Researcher: The target is an Lcl C-terminal domain-containing protein from an unclassified Oleiphilus, possibly just one domain of it.

Target sequence: MNKYICLGLLTHSLLSLPVLAQECSSDTIAETTPATQFVIHGDGTITDTSTALMWKQCLEGLSGTQCNTGILNEQNWSGALQIPRNINATGGFAGYADWRLPNQAELASLLEDQCVEPSINATVFPNTANKFLWSASPDYNNDTATWFVDFKHGATGTITREQAWPIRLVRSVQ

Starting minibinder: MPVDLAMTADTKKLLKIVEEFEKEKGIKVVEVKELRKISKNRGNFAIRFEDKEALMLFRAFFKKN

This is the structural model for those sequences.
């Protein structure tokens, strides 16, 4: 600070960290996940009517209507696969016990082309981390890697299974 | 401010789409860097754009092609 000195009139220490603002370009890029395709149930679940999938609204480890309670649960891939099994075995969530890690295509369906940081409809999925999220899809060409979807910039790729990343759980609407 | 899109892609397909994007949108891709070869025809890439809007336009273009 003087790097760090914002001296002007003091009392301006309200923000200890930069507020990361989603950036969206609605004038030049078509919206791909309009709010109207989602049903927000108010019980922590979201139905995407375009895919017939139901999502947990918050990333694992987070809760509340703004997903701002708790601590983001980041796991290597083995741990990521185990989380929904544990949830289902211990009473489920929102009255359902068939939660799972999404496959790569399901997870990518949540990407919002208009936006980065994060690349998601943040009204429907608030407080989504600017991170890779694990999918259930192994890389069939590399047995040490698994597909992720990057919600910071909205791409997908493969990475070593030993890295820790957050997850969002899904179930098929029956 | 430059920004990178990281993805795993088929190498020939990615390079073709980058070329088509530059022609169709008139937007220069600053760099296509292969970070690691995954298999014979696939790699991990960092694709550098001049700004976030260029990145978002490329991402939408890539999905359609």
């Amino acid at each position: 600070m003087n790097k760090y000195i914002c001296l002007g009139l003091l009392t301006h220490s309200l923000l200890s960290l930069p507020v990361l603002a989603q950036e969206c370009s609605s004038d030049t890029i078509a919206e791909t996940t309009p709010a109207t395709q989602f049903v927000i149930h108010g019980d922590g679940t979201i139905t995407d009517t375009s895919t017939a999938l139901m999502w947990k609204q918050c990333l694992e480890g987070l809760s509340g209507t703004q997903c701002n309670t708790g601590i983001l649960n980041e796991q290597n891939w083995s741990g990521a696969l185990q989380i929904p099994r544990n949830i289902n075995a211990t009473g489920g969530f929102a009255g359902y016990a068939d939660w799972r890690l999404p496959n790569q295509a399901e997870l990518a369906s949540l990407l919002e082309d208009q936006c980065v940081e994060p690349s998601i409809n943040a009204t429907v999925f608030p407080n989504t981390a600017n991170k890779f999220l694990w999918s259930a899809s192994p890389d069939y060409n590399n047995d040490t890697a698994t597909w992720f979807v990057d919600f910071k910039h909205g791409a997908t790729g493969t990475i070593t299974r030993e890295q820790a990343w957050p997850i969002r759980l899904v179930r098929s609407v029956q | 401010m430059p920004v990178d899109l990281a993805m795993t892609a088929d190498t020939k397909k990615l390079l073709k789409i980058v070329e088509e994007f530059e022609k169709e949108k008139g937007i220069k891709v600053v760099e296509v860097k292969e970070l690691r070869k995954i298999s014979k025809n696939r790699g991990n890439f960092a694709i550098r754009f001049e700004d976030k809007e260029a990145l978002m336009l490329f991402r939408a273009f890539f999905k359609k092609n």

Modeller: All structures and binding effects here are predictions rather than measurements, and they may be mistaken.

Researcher: Take the binder mutations Glu53→His and Met56→Lys together. Stronger binder, weaker binder, or no change?

Modeller: Weaker, by prediction. Both sit in the binder's second helix, where Glu53 hydrogen-bonds to target Thr28 and Met56 nestles among target Ser25, Ile29, Cys115 and Val116. The variant has no reliable placement. Putting a charge in that largely nonpolar patch may be costly, but the two effects can't be separated.

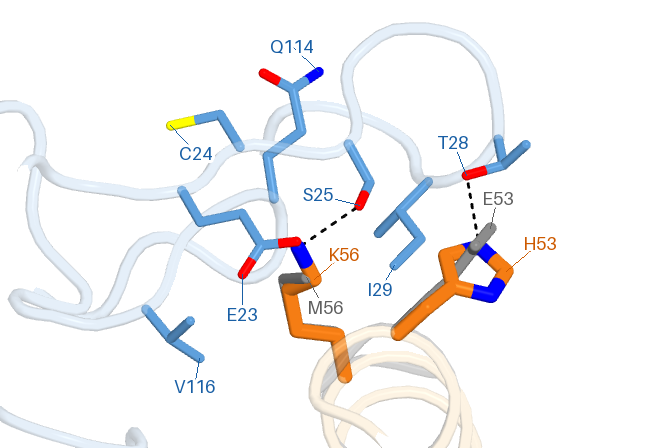
Met56→Lys and Glu53→His near target Thr28, Ile29 and Val116, with old side chains gray, new ones orange and target residues blue. Here and below, any dashes link polar atoms that lie close in one sampled model; the text counts only contacts that most of the models share.

Researcher: Were the starting binder to carry Glu53→Asp and Arg59→Gly, how would it fare?

Modeller: Likely far worse. Arg59, also in the second helix, hydrogen-bonds to the target's Ser119 and the backbone of Glu112, Asp113, Cys115 and His153. Glycine has no side chain to do that and tends to loosen helices. I suspect it more than the shorter acid at 53, though the new pose is too uncertain to tell.

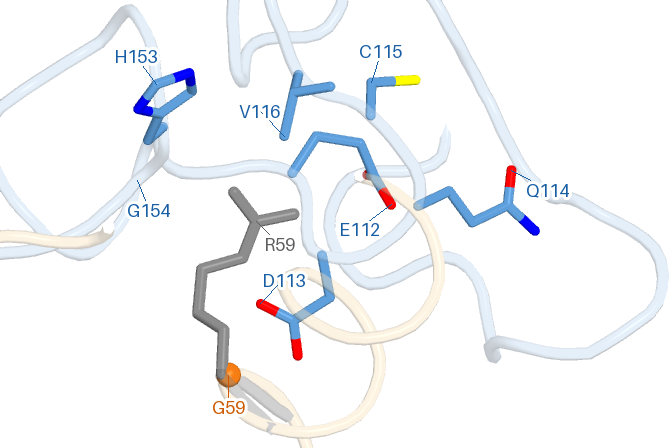
Arg59→Gly, overlaid on the earlier pose, near target Glu112, Asp113, Cys115 and His153.

Researcher: Assume Arg59→Tyr alone. Is binding predicted to drop?

Modeller: Yes, sharply, and no dependable pose emerges. Arginine's tip can donate hydrogen bonds to several backbone carbonyls at once. Tyrosine's rigid ring and lone hydroxyl probably can't reproduce that.

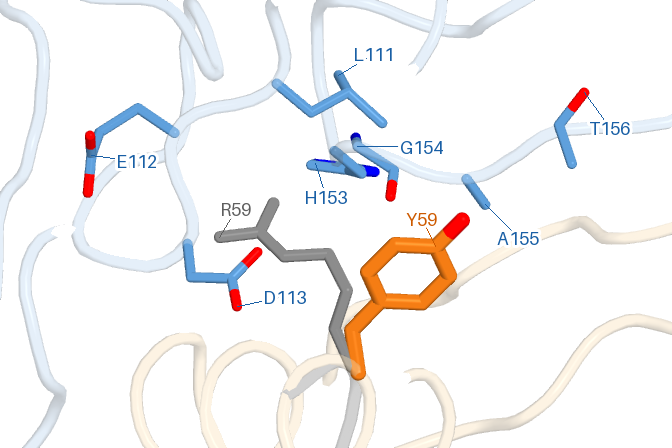
Arg59→Tyr, superimposed on the earlier pose, near target Glu112, Asp113 and His153.

Researcher: Where does Leu55→Ser with Arg59→Tyr fall: stronger, weaker or unchanged?

Modeller: Predicted much weaker, again without a clear placement. Binder Leu55, a helical turn from Arg59, rests against target His153, and serine offers little nonpolar surface in exchange. Since the tyrosine is so damaging alone, this says little about position 55.

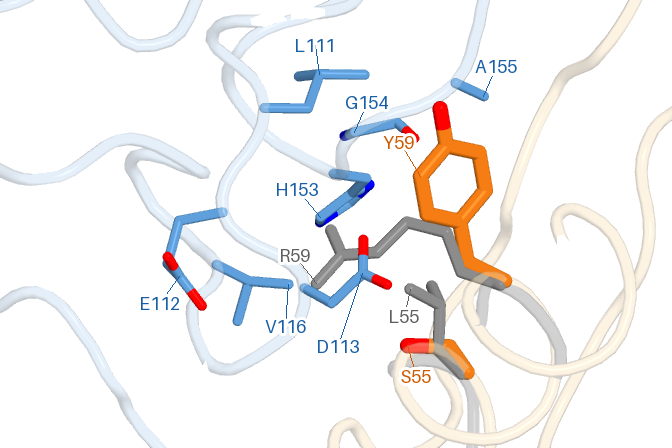
Arg59→Tyr and Leu55→Ser, overlaid on the earlier pose, near target Asp113, Val116 and His153.

Researcher: How would Lys52→Pro compare with the current lead, still the starting design?

Modeller: Likely far worse. Lys52, in the second helix, lies against target Val116 and forms salt bridges with target Glu23 and Glu117. Proline removes the charge and may distort the helix. Either could explain why the variant can't be placed with confidence.

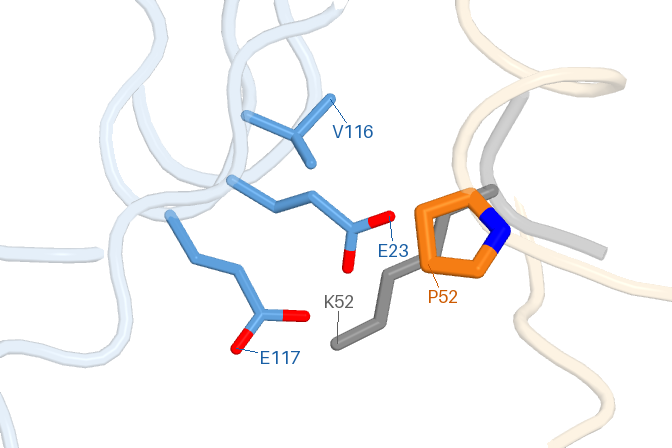
Lys52→Pro beside target Glu23, Val116 and Glu117.

Researcher: Suppose we introduce Val3→Lys. Does predicted binding fall?

Modeller: Yes, steeply. Val3, in the binder's first strand, leans on target His153. A long, charged side chain may suit that spot less than a compact, strand-favoring one, but the new pose is unreliable, and that contact hardly explains so large a drop.

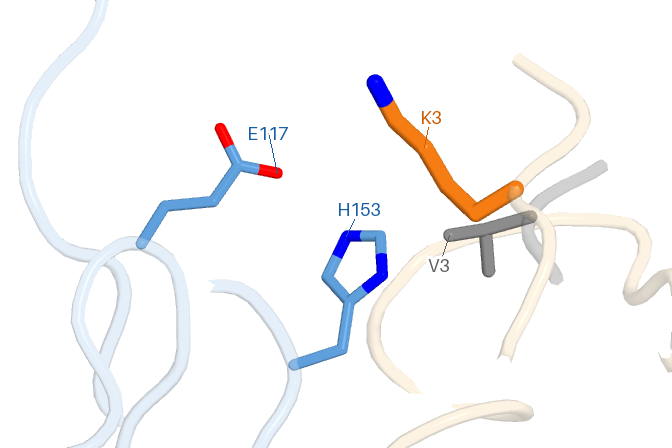
Val3→Lys near target Glu117 and His153.

Researcher: Is Arg59→Leu a gain, a loss or neither?

Modeller: A large predicted loss, with no convincing pose. Leucine suits a helix and might imitate the way arginine's stem lies against target Asp113, His153 and Gly154, but its side chain makes no hydrogen bonds. Nonpolar bulk seems insufficient here.

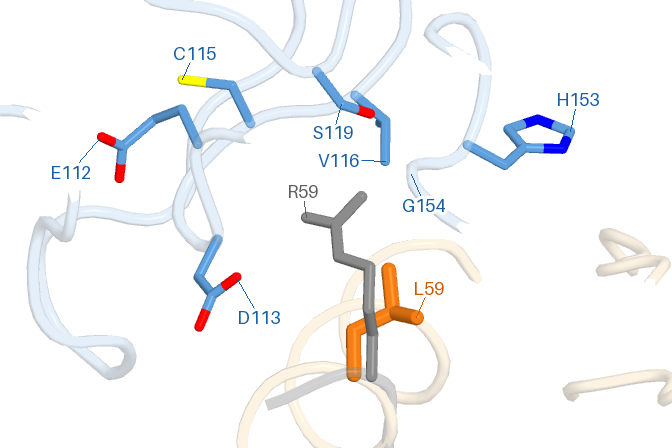
Arg59→Leu, set on the earlier pose, among target Asp113, Cys115, Ser119 and His153.

Researcher: If the binder carried Ile38→Val and Lys52→Phe, how would it do?

Modeller: Likely far worse than the current lead, and its position is unresolved. Ile38, in the second strand, only grazes target Asp139, Asn142 and Thr158, so trimming it looks mild. Phenylalanine at 52 gives up the salt bridges, as proline does. That points toward the lost charge, without isolating it.

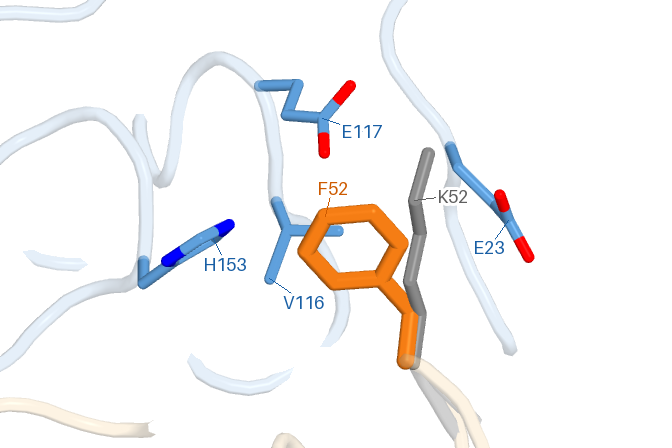
Lys52→Phe, overlaid on the earlier pose, near target Glu23, Val116 and Glu117.

Researcher: Assume Ile38→Glu. Should we expect binding to drop?

Modeller: No, it's predicted to rise, and this becomes the current lead. Where isoleucine merely brushes the surface, glutamate hydrogen-bonds to target Asn142. It also brings a negative charge close to target Asp139, normally unfavorable. The polar contact apparently outweighs that repulsion.

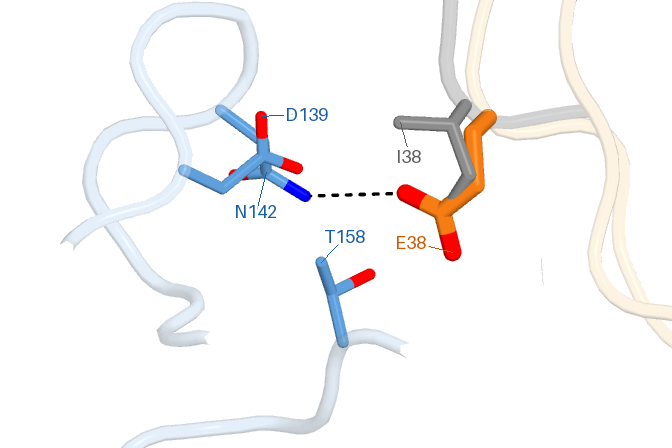
Ile38→Glu beside target Asp139, Asn142 and Thr158.

Researcher: Now add Ala6→Tyr and Glu53→Lys. Stronger, weaker or the same?

Modeller: Predicted stronger, so both carry forward. Position 53 trades its hydrogen bond to target Thr28 for a snug contact with that residue and a salt bridge to target Asp27. In the first strand, Tyr6 only skims target Ala155, much as alanine does. A positive charge suits this acidic loop, though neither mutation is tested alone.

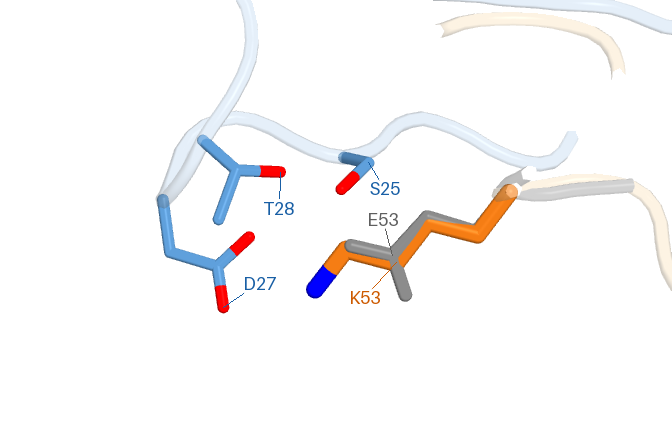
Glu53→Lys beside target Ser25, Asp27 and Thr28.

Researcher: How would Ala60→Val fare against that new lead?

Modeller: Likely better, and it is kept. Alanine at this second-helix position scarcely reaches target Asp113, whereas valine sits against it. The extra methyl groups probably fill a small gap next to Arg59.

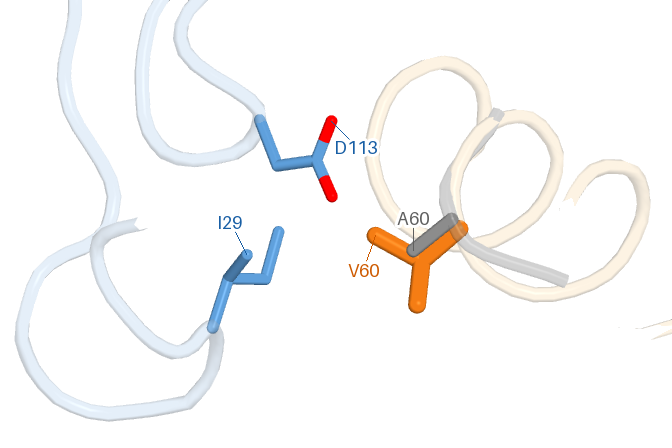
Ala60→Val near target Ile29 and Asp113.

Researcher: With Asn44→Phe and Phe62→Tyr added, is a drop predicted?

Modeller: No, a rise, and both join the current lead. Asn44, in the binder's third strand, has only a glancing contact with target Thr158, while phenylalanine settles against target Phe148. Binder Arg36 also gains a hydrogen bond to the Thr158 backbone. Position 62, in the second helix, makes no consistent target contact either way, so the aromatic pairing is the likelier cause.

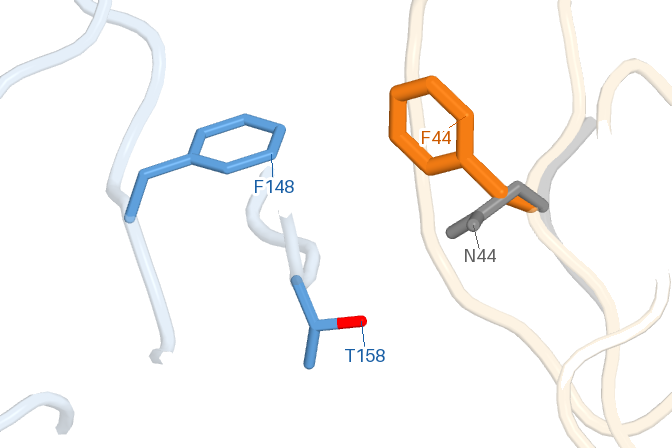
Asn44→Phe near target Phe148 and Thr158.

Researcher: How would you class Tyr6→Phe with Arg59→Glu: stronger, weaker or unchanged?

Modeller: Far weaker in the prediction, with no trustworthy pose. In the current lead, Tyr6 now rests on target Phe132, which phenylalanine could plausibly do too. Glutamate at 59 can't donate arginine's hydrogen bonds and would face a like charge in target Asp113, making it the main suspect.

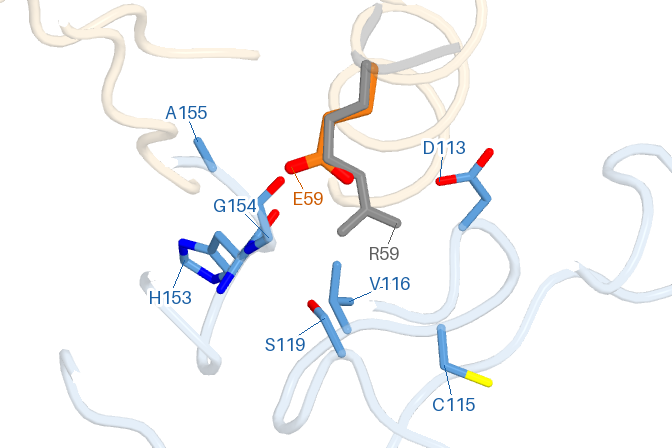
Arg59→Glu, overlaid on the earlier pose, near target Asp113, Cys115, Ser119 and His153.

Researcher: Were the current lead to carry Asp4→Gly and Arg59→His, how would it compare?

Modeller: Likely far worse. His59 touches target Gly154 and hydrogen-bonds to its backbone, but arginine's wider network is gone. In the first strand, Gly4 loses Asp4's backbone hydrogen bond to target His153, and binder Val3 picks one up. Binder Leu5 leaves target His153 and Ala155 for Phe132, Met7 meets target Gly157, and Thr8 loses target Trp147. Both the shifted strand and histidine's short reach may contribute.

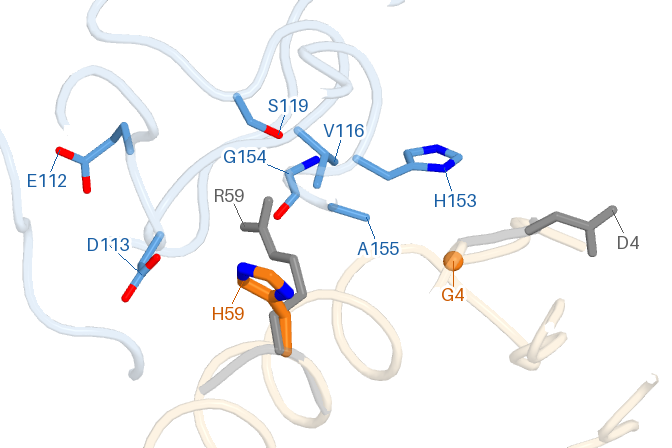
Arg59→His and Asp4→Gly near target Asp113, Ser119, His153 and Gly154.

Researcher: Assume Phe44→Ile. Is binding expected to weaken?

Modeller: Yes, it's predicted to drop. Isoleucine loses the contact with target Phe148 and only brushes target Thr158, much like the original asparagine. Binder Arg36's hydrogen bond disappears too. Being hydrophobic seems not to be enough, so the ring's reach and flat face probably matter.

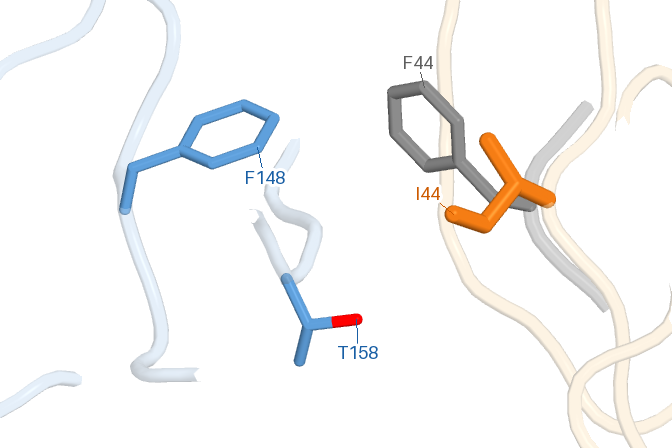
Phe44→Ile near target Phe148 and Thr158.

Researcher: Which bin for Glu38→Asp with Lys53→Glu: stronger, weaker or no change?

Modeller: Much weaker, as modelled, and the pose becomes uncertain. In the current lead, Glu38 hydrogen-bonds to target Thr158, which aspartate may be too short to reach. Lys53 now lies against target Ser25 and Thr28 without its salt bridge, and glutamate would restore a negative charge near target Asp27. Earlier leads tolerate Glu53, though, so that alone may not explain the drop.

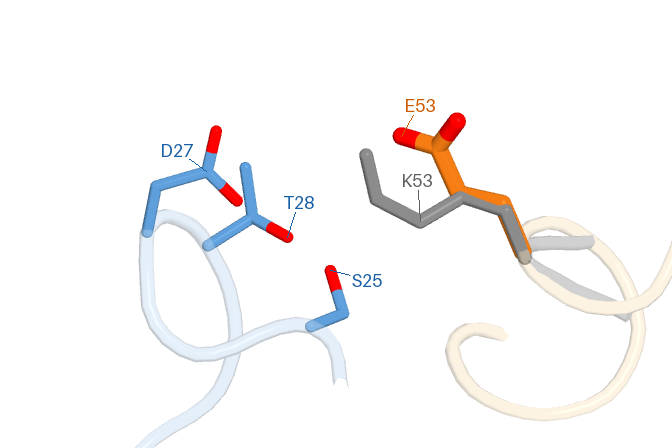
Lys53→Glu, superimposed on the earlier pose, near target Ser25, Asp27 and Thr28.

Researcher: Which design comes out best overall?

Modeller: The one combining Ala6→Tyr, Ile38→Glu, Asn44→Phe, Glu53→Lys, Ala60→Val and Phe62→Tyr. It is predicted to bind far better than the start, with a confidently modelled interface.

Its sequence: MPVDLYMTADTKKLLKIVEEFEKEKGIKVVEVKELRKESKNRGFFAIRFEDKKALMLFRVFYKKN

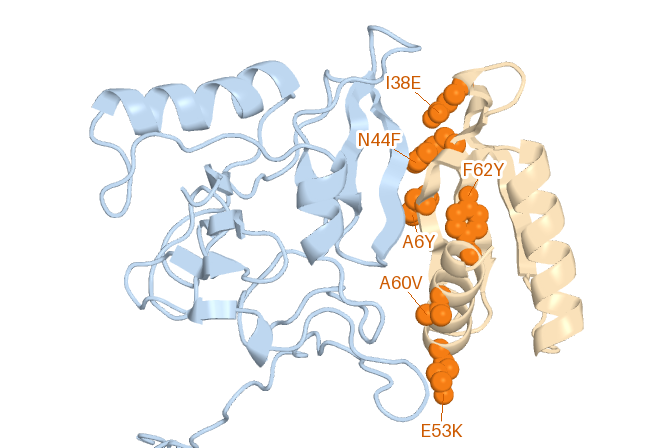
The final complex, with the target pale blue, the binder pale orange and side chains that differ from the start as orange spheres.

Researcher: So what does this target want from a binder?

Modeller: The predictions favor a helix that meets the target's acidic loops with positive side chains. Binder Arg59 appears central, bonding to target Ser119 and the backbone of Asp113, Cys115 and His153. Binder Lys52 pairs with target Glu23 and Glu117, and Lys63 with target Asp113. Lysine also seems to suit position 53. Between them, nonpolar Leu55, Met56, Leu57 and Val60 cover target His153, Val116, Ile29 and Asp113.

On the binder's sheet, they favor keeping the first strand in place, with Thr8 paired backbone to backbone with target Thr156, Asp4 bonded to target His153, and Leu5 and Tyr6 supplying nonpolar contact. They prefer an aromatic ring at 44 against target Phe148 and glutamate at 38 for hydrogen bonding, while binder Arg36 reaches target Thr158 and Arg42 pairs with target Asp139.

They argue against replacing Arg59 or Lys52, putting lysine at 3, or swapping the ring at 44 for isoleucine. Lysine at 56, glycine at 4 and aspartate at 38 also look risky, though each appears only alongside another mutation.